The target was the mitochondrial Cx9C motif-containing protein 4 from Hypocreales.

Target sequence: MTDQAQSPPKNDVDAKPACHPRACAIQDCLTRNNYNEAKCQDAVKALYECCNAFYERYGDDASTPSCPKPSLLRLKMKQQSEGR

Starting minibinder sequence: NLIMKEVEKLLKKIEKEREKLEKKAEKAEKGDEELMDKFMNLISALAALVAIIFDLREEAKEKGEKDEEEFYEKAMERADKILEKVEELLEKN

A model of the two together, with the target as the first chain:
Amino acid sequence: MTDQAQSPPKNDVDAKPACHPRACAIQDCLTRNNYNEAKCQDAVKALYECCNAFYERYGDDASTPSCPKPSLLRLKMKQQSEGR
Amino acid sequence: NLIMKEVEKLLKKIEKEREKLEKKAEKAEKGDEELMDKFMNLISALAALVAIIFDLREEAKEKGEKDEEEFYEKAMERADKILEKVEELLEKN
Repeated sequence: MTDQAQSPPKNDVDAKPACHPRACAIQDCLTRNNYNEAKCQDAVKALYECCNAFYERYGDDASTPSCPKPSLLRLKMKQQSEGR
Repeated sequence: NLIMKEVEKLLKKIEKEREKLEKKAEKAEKGDEELMDKFMNLISALAALVAIIFDLREEAKEKGEKDEEEFYEKAMERADKILEKVEELLEKN
């Protein structure tokens, strides 16, 4: 069916920098949709799911330019669970 | 070049939005969820911009374009500083 809808944690978390492909997907979506962020929330959700896996694997002291700090990631995950 | 100008334009746009939200945060009480949503949307836009800047830096590195590479490295540093400021504002609230 569609392979791009999956979020395999190993590929994205192991990227250089970690989660980079998910951040690129947000920019691709914004470019295709005239920077309408509302149309790109699935790509944003996928990034933060990758960021969560990154911190679970490497600890809250790790960092990647693709991801916010763990405390702010938790705020975003809360927002997504409420707003879809 | 035009790509470097576009990156600068996007960084300035994000910086202006961060300043706007910071002023709103000074007036807001704790737990303003609409403001929190706006800060989190700004973080998402930063992540997308950083991904583009990273790719442009790697392309400049492969081409041996040292001046472009340095520009994109400084742009990533600017983006990181903006992210740090946004995170500080959210952690205080």

All structures and binding effects are computed predictions, and experiments might show otherwise.

## Step 1: p.Leu83Lys

Predicted engagement of the target by the p.Leu83Lys variant intensified. In binder helix 3, Leu83 had only grazed target Cys67, whereas lysine hydrogen-bonded to its backbone, plausibly because a flexible, amine-tipped side chain can reach an exposed carbonyl. Binder Asp37 also gained a salt bridge with target Lys76. The variant became the baseline.

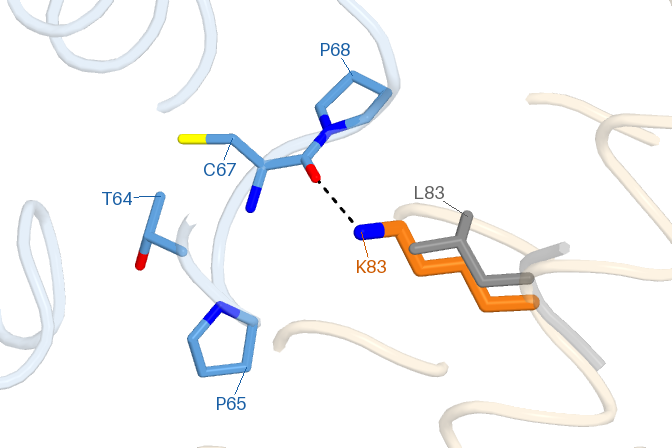
The p.Leu83Lys site, with the old side chain in gray, the new one in orange, and target Thr64, Pro65, Cys67 and Pro68 in blue. Only one of the repeated predictions is pictured each time, with dashes for its possible hydrogen bonds; some don't hold up in repeat predictions, and the text doesn't count them.

## Step 2: p.Glu62Arg and p.Leu90Ala

The variant combining p.Glu62Arg and p.Leu90Ala was predicted to bind better. Binder position 62, in helix 2, made no lasting target contact with either side chain. In helix 3, Ala90 lay against target Leu72 as leucine had, and binder Glu91 now joined it there. These contacts did not reveal which mutation mattered, and both were carried forward.

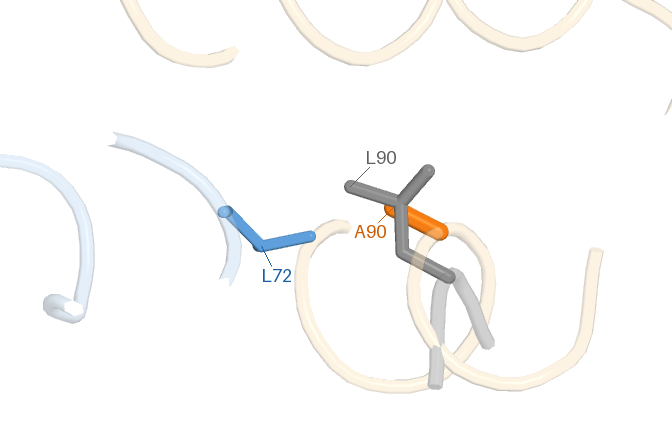
The p.Leu90Ala site beside target Leu72.

## Step 3: p.Ser44Val

The p.Ser44Val variant gained predicted affinity. Serine, in binder helix 2, had touched target Val44 and hydrogen-bonded to target Tyr48. Valine gave up that bond but nestled among target Ile26, Val44 and Tyr48, suggesting that this patch rewarded nonpolar packing more than a hydroxyl group. The mutation was retained.

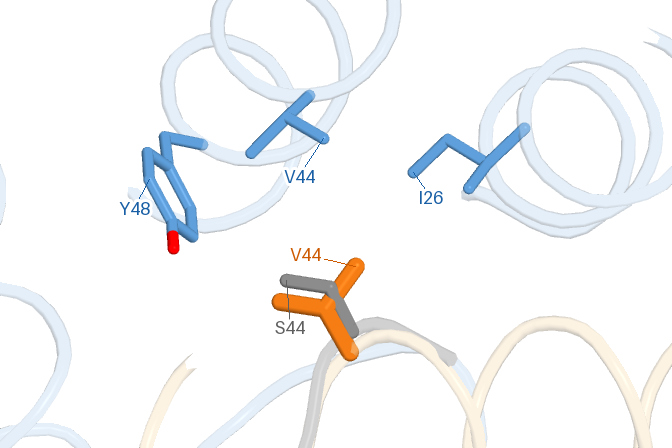
The p.Ser44Val site with target Ile26, Val44 and Tyr48.

## Step 4: p.Ala51Ile

With p.Ala51Ile, modelled engagement of the target waned. Alanine, in binder helix 2, had rested on target Ala23 and Cys24. Isoleucine kept Ala23, lost Cys24 and reached target Pro17, His20, Pro65 and Ser66, while packing against His20 passed from binder Phe54 to Asp55. The branched side chain may have disturbed a close fit, and the baseline was kept.

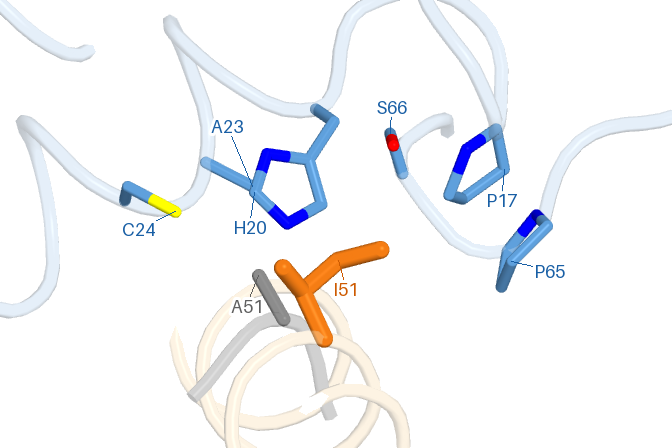
The p.Ala51Ile site with target Pro17, His20, Ala23, Cys24, Pro65 and Ser66.

## Step 5: p.Met40Trp and p.Ile52Leu

The variant carrying p.Met40Trp and p.Ile52Leu, both in helix 2, was expected to bind worse. Tryptophan kept methionine's contacts with target Tyr48, Pro68 and Leu72, hydrogen-bonded to Tyr48, and also met Leu73 and Lys76. Binder Leu52 held target Gln27 but lost Cys24. Binder Met36 and Val44 parted from target Leu75 and Tyr48, respectively. The bulky indole might have displaced its neighbors, although neither mutation was tested alone. Both were set aside.

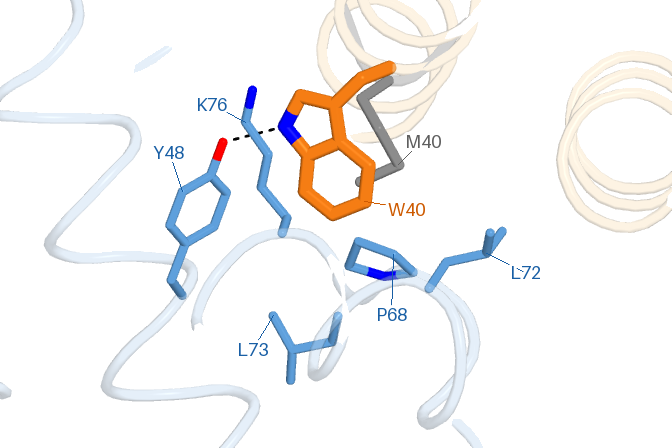
The p.Met40Trp site with target Tyr48, Pro68, Leu72, Leu73 and Lys76.

## Step 6: p.Leu10Phe and p.Lys83Leu

The binder with p.Leu10Phe and p.Lys83Leu lost a great deal of predicted affinity. In helix 1, Phe10 leaned on target Tyr35 as leucine had. Restoring binder Leu83 removed the hydrogen bond to the target Cys67 backbone and left no stable contact there. Step 1 suggested that this reversal contributed, but phenylalanine could have added a cost of its own. Neither was adopted.

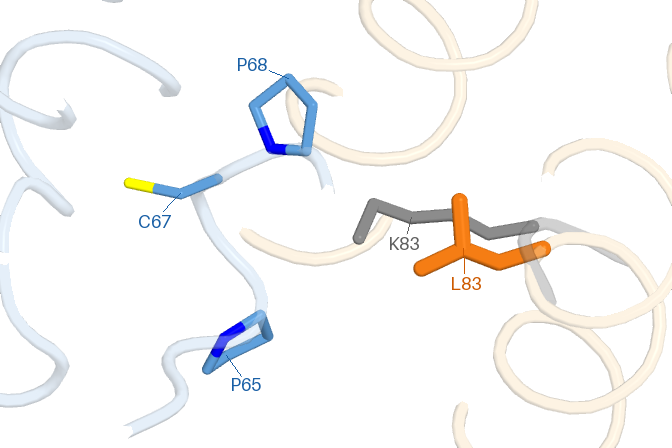
The p.Lys83Leu site with target Pro65, Cys67 and Pro68.

## Step 7: p.Asp80Leu

Computed engagement by the p.Asp80Leu variant strengthened. Aspartate, in binder helix 3, had scarcely reached target Pro65, whereas leucine settled against it. A hydrocarbon side chain probably suited the proline ring better than a carboxylate, which is costly to shield from water. Leu80 entered the baseline.

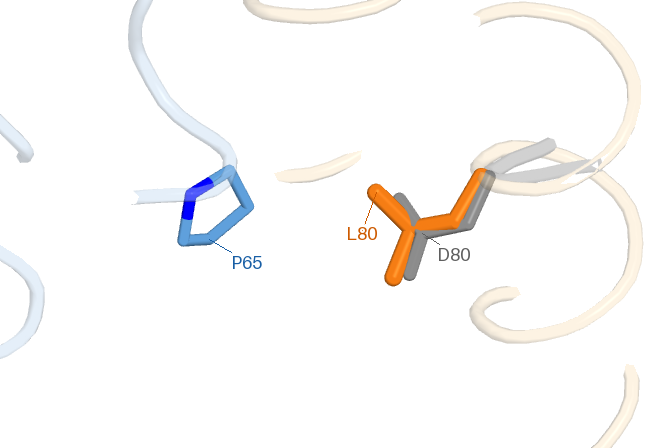
The p.Asp80Leu site beside target Pro65.

## Step 8: p.Ala45Val

The p.Ala45Val variant was predicted to bind about as well as the baseline. Alanine, in binder helix 2, had brushed target Gln27 and Leu30. Valine instead pressed against target Glu37, while binder Asn41 lost its packing on that residue, so the changes may have offset each other. Ala45 remained.

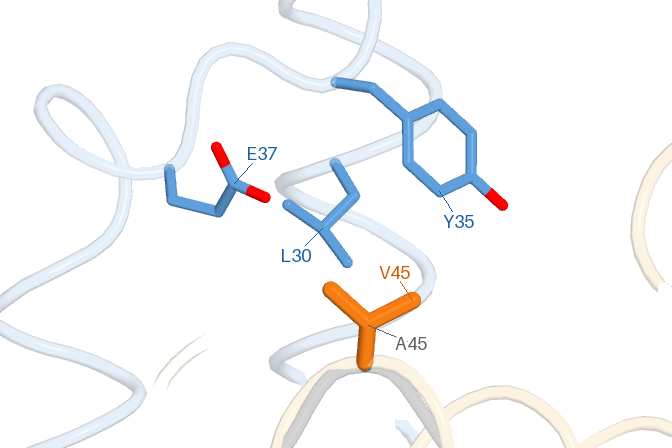
The p.Ala45Val site with target Leu30, Tyr35 and Glu37.

## Step 9: p.Ala48Ser and p.Leu49Arg

Together, p.Ala48Ser and p.Leu49Arg lowered predicted affinity. In binder helix 2, Ser48 preserved alanine's packing against target Ile26 and Gln27 and added a hydrogen bond to Gln27. Binder Arg49 also bonded to and lay along Gln27, which leucine had hardly touched. The new bonds may not have repaid the cost of partly burying polar groups. The individual effects were unresolved, and the pair was dropped.

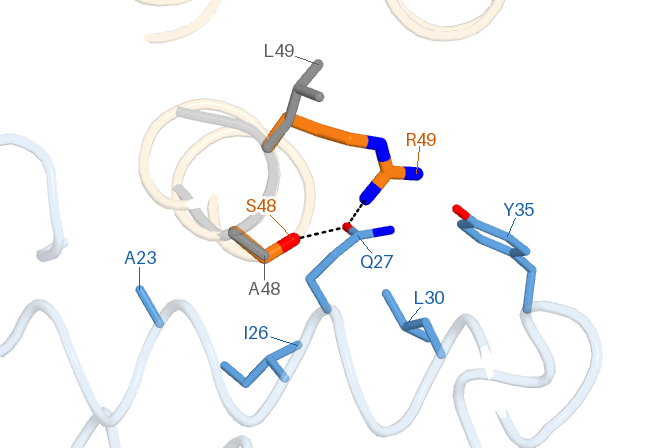
The p.Ala48Ser and p.Leu49Arg sites with target Ala23, Ile26, Gln27, Leu30 and Tyr35.

## Step 10: p.Ala47Tyr

Predicted engagement by the p.Ala47Tyr variant fell sharply. Alanine, in binder helix 2, had sat against target Ser66, and tyrosine extended to target Leu47, Cys67 and Pro68 as well. However, binder Ile43 left target Pro68, and binder Glu87 lost its hydrogen bond to the target Lys69 backbone. The rigid ring may have wedged this target loop away from the binder. The baseline stood.

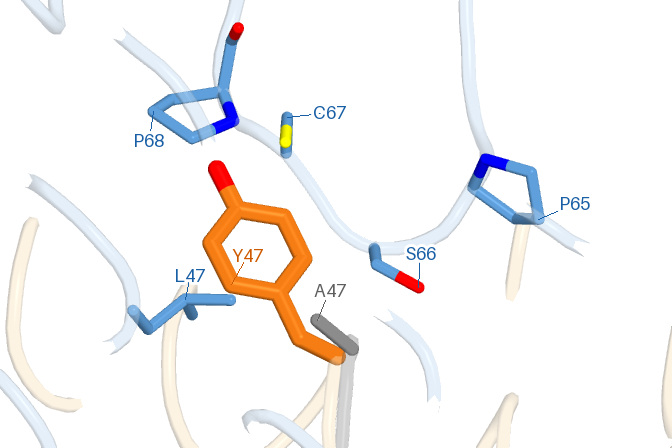
The p.Ala47Tyr site with target Leu47 and Pro65 through Pro68.

## Step 11: p.Met36Leu

The p.Met36Leu variant and the baseline were expected to bind about equally. Either side chain, in binder helix 2, rested on target Leu75, suggesting that nonpolar residues of similar size could serve the same role here. Met36 was kept.

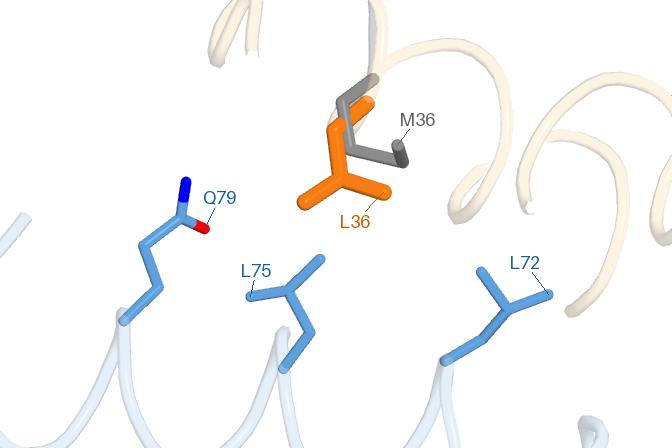
The p.Met36Leu site with target Leu72, Leu75 and Gln79.

## Step 12: p.Ala47Lys

The p.Ala47Lys variant suffered a large loss of predicted affinity. Alanine had contacted target Ser66, but the lysine variant could not be placed reliably on the target, so its contacts offered no explanation. Burial of an unpaired charge was one possible cause. The mutation was discarded.

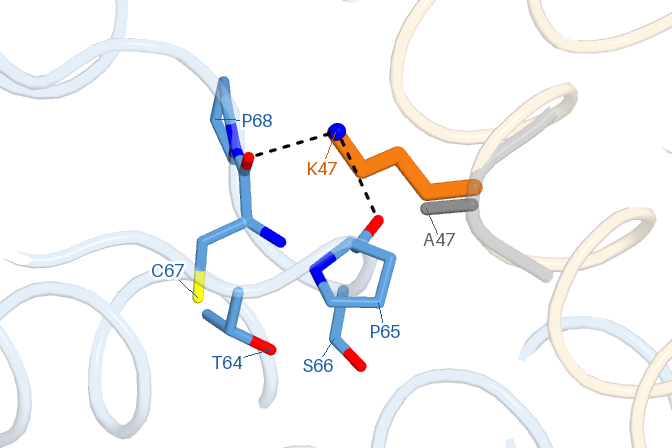
The p.Ala47Lys site with target Thr64 through Pro68.

## Step 13: p.Ala51Thr

Modelled engagement by the p.Ala51Thr variant weakened greatly. Threonine retained alanine's contacts with target Ala23 and Cys24 and added His20, and binder Val50 met target Pro65. As with isoleucine, binder Phe54 lost target His20. Both replacements branch near the backbone and may have crowded the site, with threonine's hydroxyl perhaps imposing a further burial penalty. Ala51 stayed.

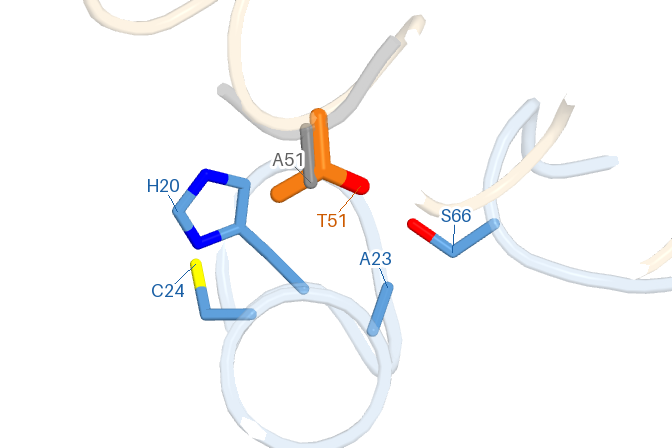
The p.Ala51Thr site with target His20, Ala23, Cys24 and Ser66.

## Step 14: p.Lys83Tyr

The p.Lys83Tyr variant was predicted to bind far worse. Tyrosine hydrogen-bonded to the target backbone at Cys67, as lysine had, and also at Pro65, but binder Leu80 no longer lay against Pro65. Hydrogen bonding alone therefore seemed insufficient, and lysine's charge or slender, flexible shape may have mattered. Lys83 was retained.

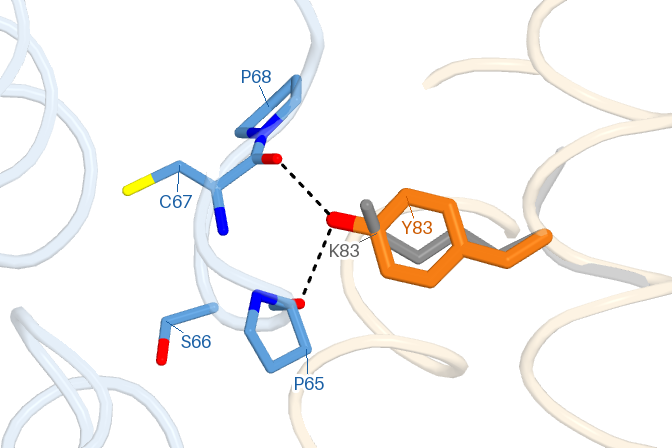
The p.Lys83Tyr site with target Pro65 through Pro68.

## Step 15: p.Met40Leu and p.Phe54Leu

The binder bearing p.Met40Leu and p.Phe54Leu, both in helix 2, lost much of its computed affinity. Leu40 kept target Leu72 and Lys76 but lacked methionine's contacts with Tyr48 and Pro68. Leu54 still met target Pro17 and His20, although without an aromatic face. Binder Ile52 gained contact with target Cys24, while binder Leu80 lost target Pro65. Reduced reach at either mutated position could have been responsible, and neither change was kept.

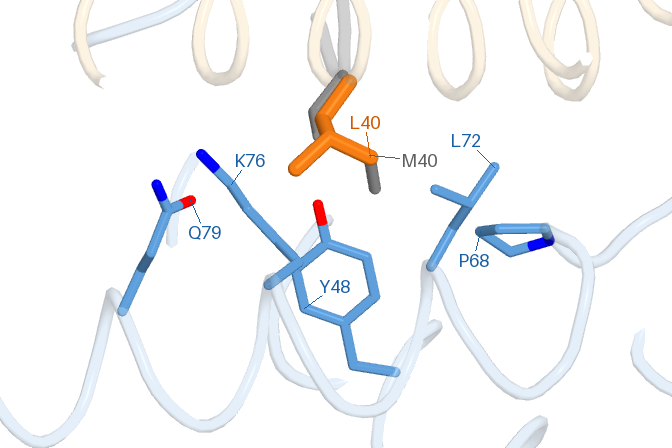
The p.Met40Leu site with target Tyr48, Pro68, Leu72, Lys76 and Gln79.

## Step 16: p.Asn1Ser and p.Ile14Tyr

With p.Asn1Ser and p.Ile14Tyr, predicted engagement intensified. The binder's N-terminal residue had no persistent target contact before or after. In helix 1, Ile14 had likewise made none, and tyrosine only skimmed target Tyr35. Binder Asn41 gained a hydrogen bond to target Glu37, but the contacts did not clearly explain the improvement or single out either mutation. Both joined the baseline.

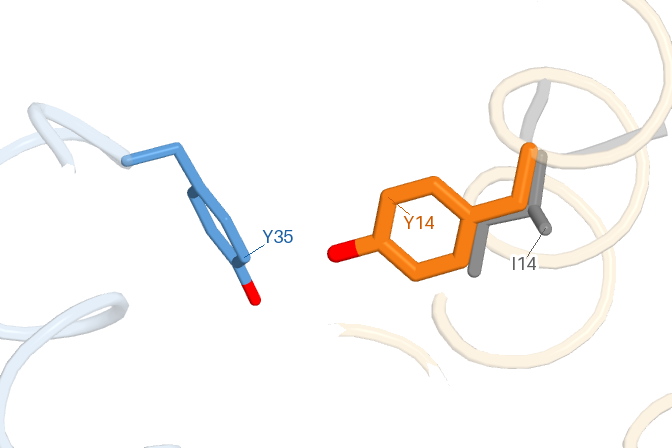
The p.Ile14Tyr site beside target Tyr35.

## Step 17: p.Ala48Thr and p.Glu87Lys

The variant with p.Ala48Thr and p.Glu87Lys was expected to bind much worse, and no dependable bound arrangement emerged. Binder Ala48 had fitted against target Ile26 and Gln27. Glu87, in binder helix 3, had contacted target Lys69 and Leu72 and hydrogen-bonded to the Lys69 backbone. Crowding by threonine, charge repulsion from target Lys69, or both might have been at work. The baseline was unchanged.

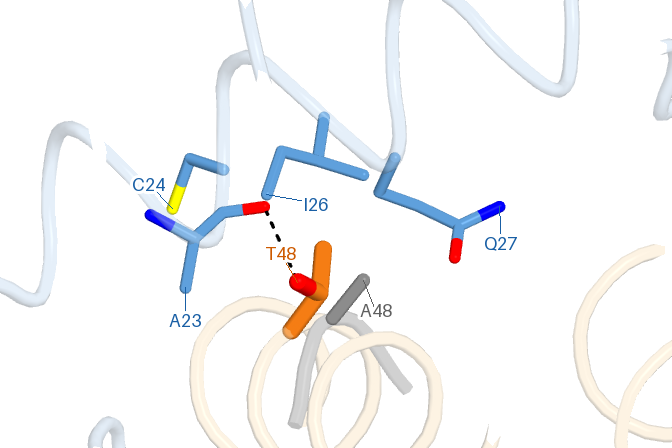
The p.Ala48Thr site with target Ala23, Cys24, Ile26 and Gln27.

## Step 18: p.Ala47Leu

The p.Ala47Leu variant roughly kept its predicted affinity. Leucine maintained alanine's contact with target Ser66 and added Cys67, while binder Met40 and Ile43 lost target Pro68 and binder Lys83 lost its bond to the Cys67 backbone. Unlike tyrosine or lysine, a medium-sized aliphatic residue seemed able to compensate for what it displaced. The mutation was not carried forward.

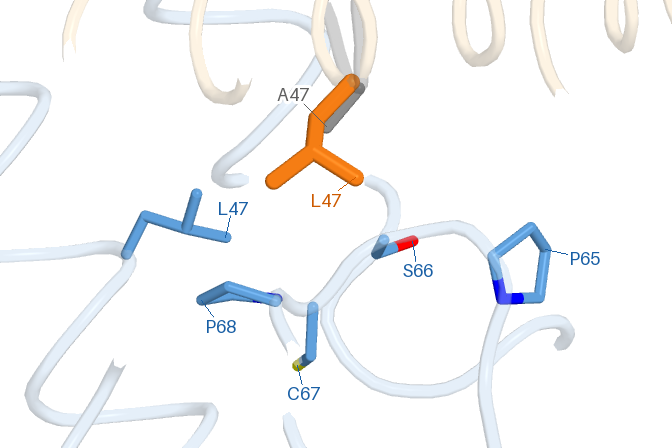
The p.Ala47Leu site with target Leu47 and Pro65 through Pro68.

## Final design and target preferences

The best design was the baseline from step 16, which carried p.Asn1Ser, p.Ile14Tyr, p.Ser44Val, p.Glu62Arg, p.Asp80Leu, p.Leu83Lys and p.Leu90Ala. It was predicted to bind far better than the starting design, and its interface was modelled with confidence.

Final minibinder sequence: SLIMKEVEKLLKKYEKEREKLEKKAEKAEKGDEELMDKFMNLIVALAALVAIIFDLREEAKRKGEKDEEEFYEKAMERALKIKEKVEELAEKN

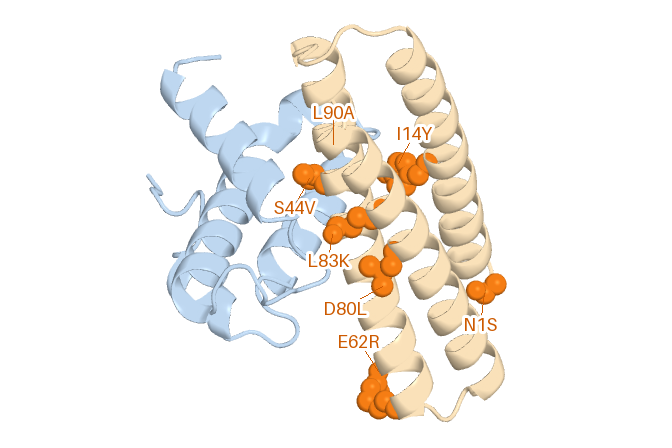
The final complex, with the target in pale blue, the binder in pale orange, and side chains that differ from the start as orange spheres.

The predictions favored a largely nonpolar face on binder helix 2, with valine at position 44 against target Ile26, Val44 and Tyr48, and alanine at the close-fitting positions 47, 48 and 51. Leucine was also tolerated at 47. On either side, binder Met40 spanned target Tyr48, Pro68, Leu72 and Lys76, and binder Phe54 covered target Pro17 and His20. The preferences at 40, 48 and 54 rested only on paired mutations.

On helix 3, the predictions favored lysine at 83, within reach of the target Cys67 backbone, and leucine over aspartate at 80, although its contact with target Pro65 was not evident in the final model. Acidic binder residues completed the interface, with Glu87 and Glu91 at target Lys69, Asp37 at Lys76, Glu33 at Arg84 and Asp55 at His20.

The predictions disfavored tyrosine or lysine at binder position 47, isoleucine or threonine at 51, and leucine or tyrosine at 83. Less certainly, they argued against polar residues at 48 and 49 and a positive charge at 87. Overall, they favored side chains that fitted without displacing their neighbors over those that merely touched more of the target.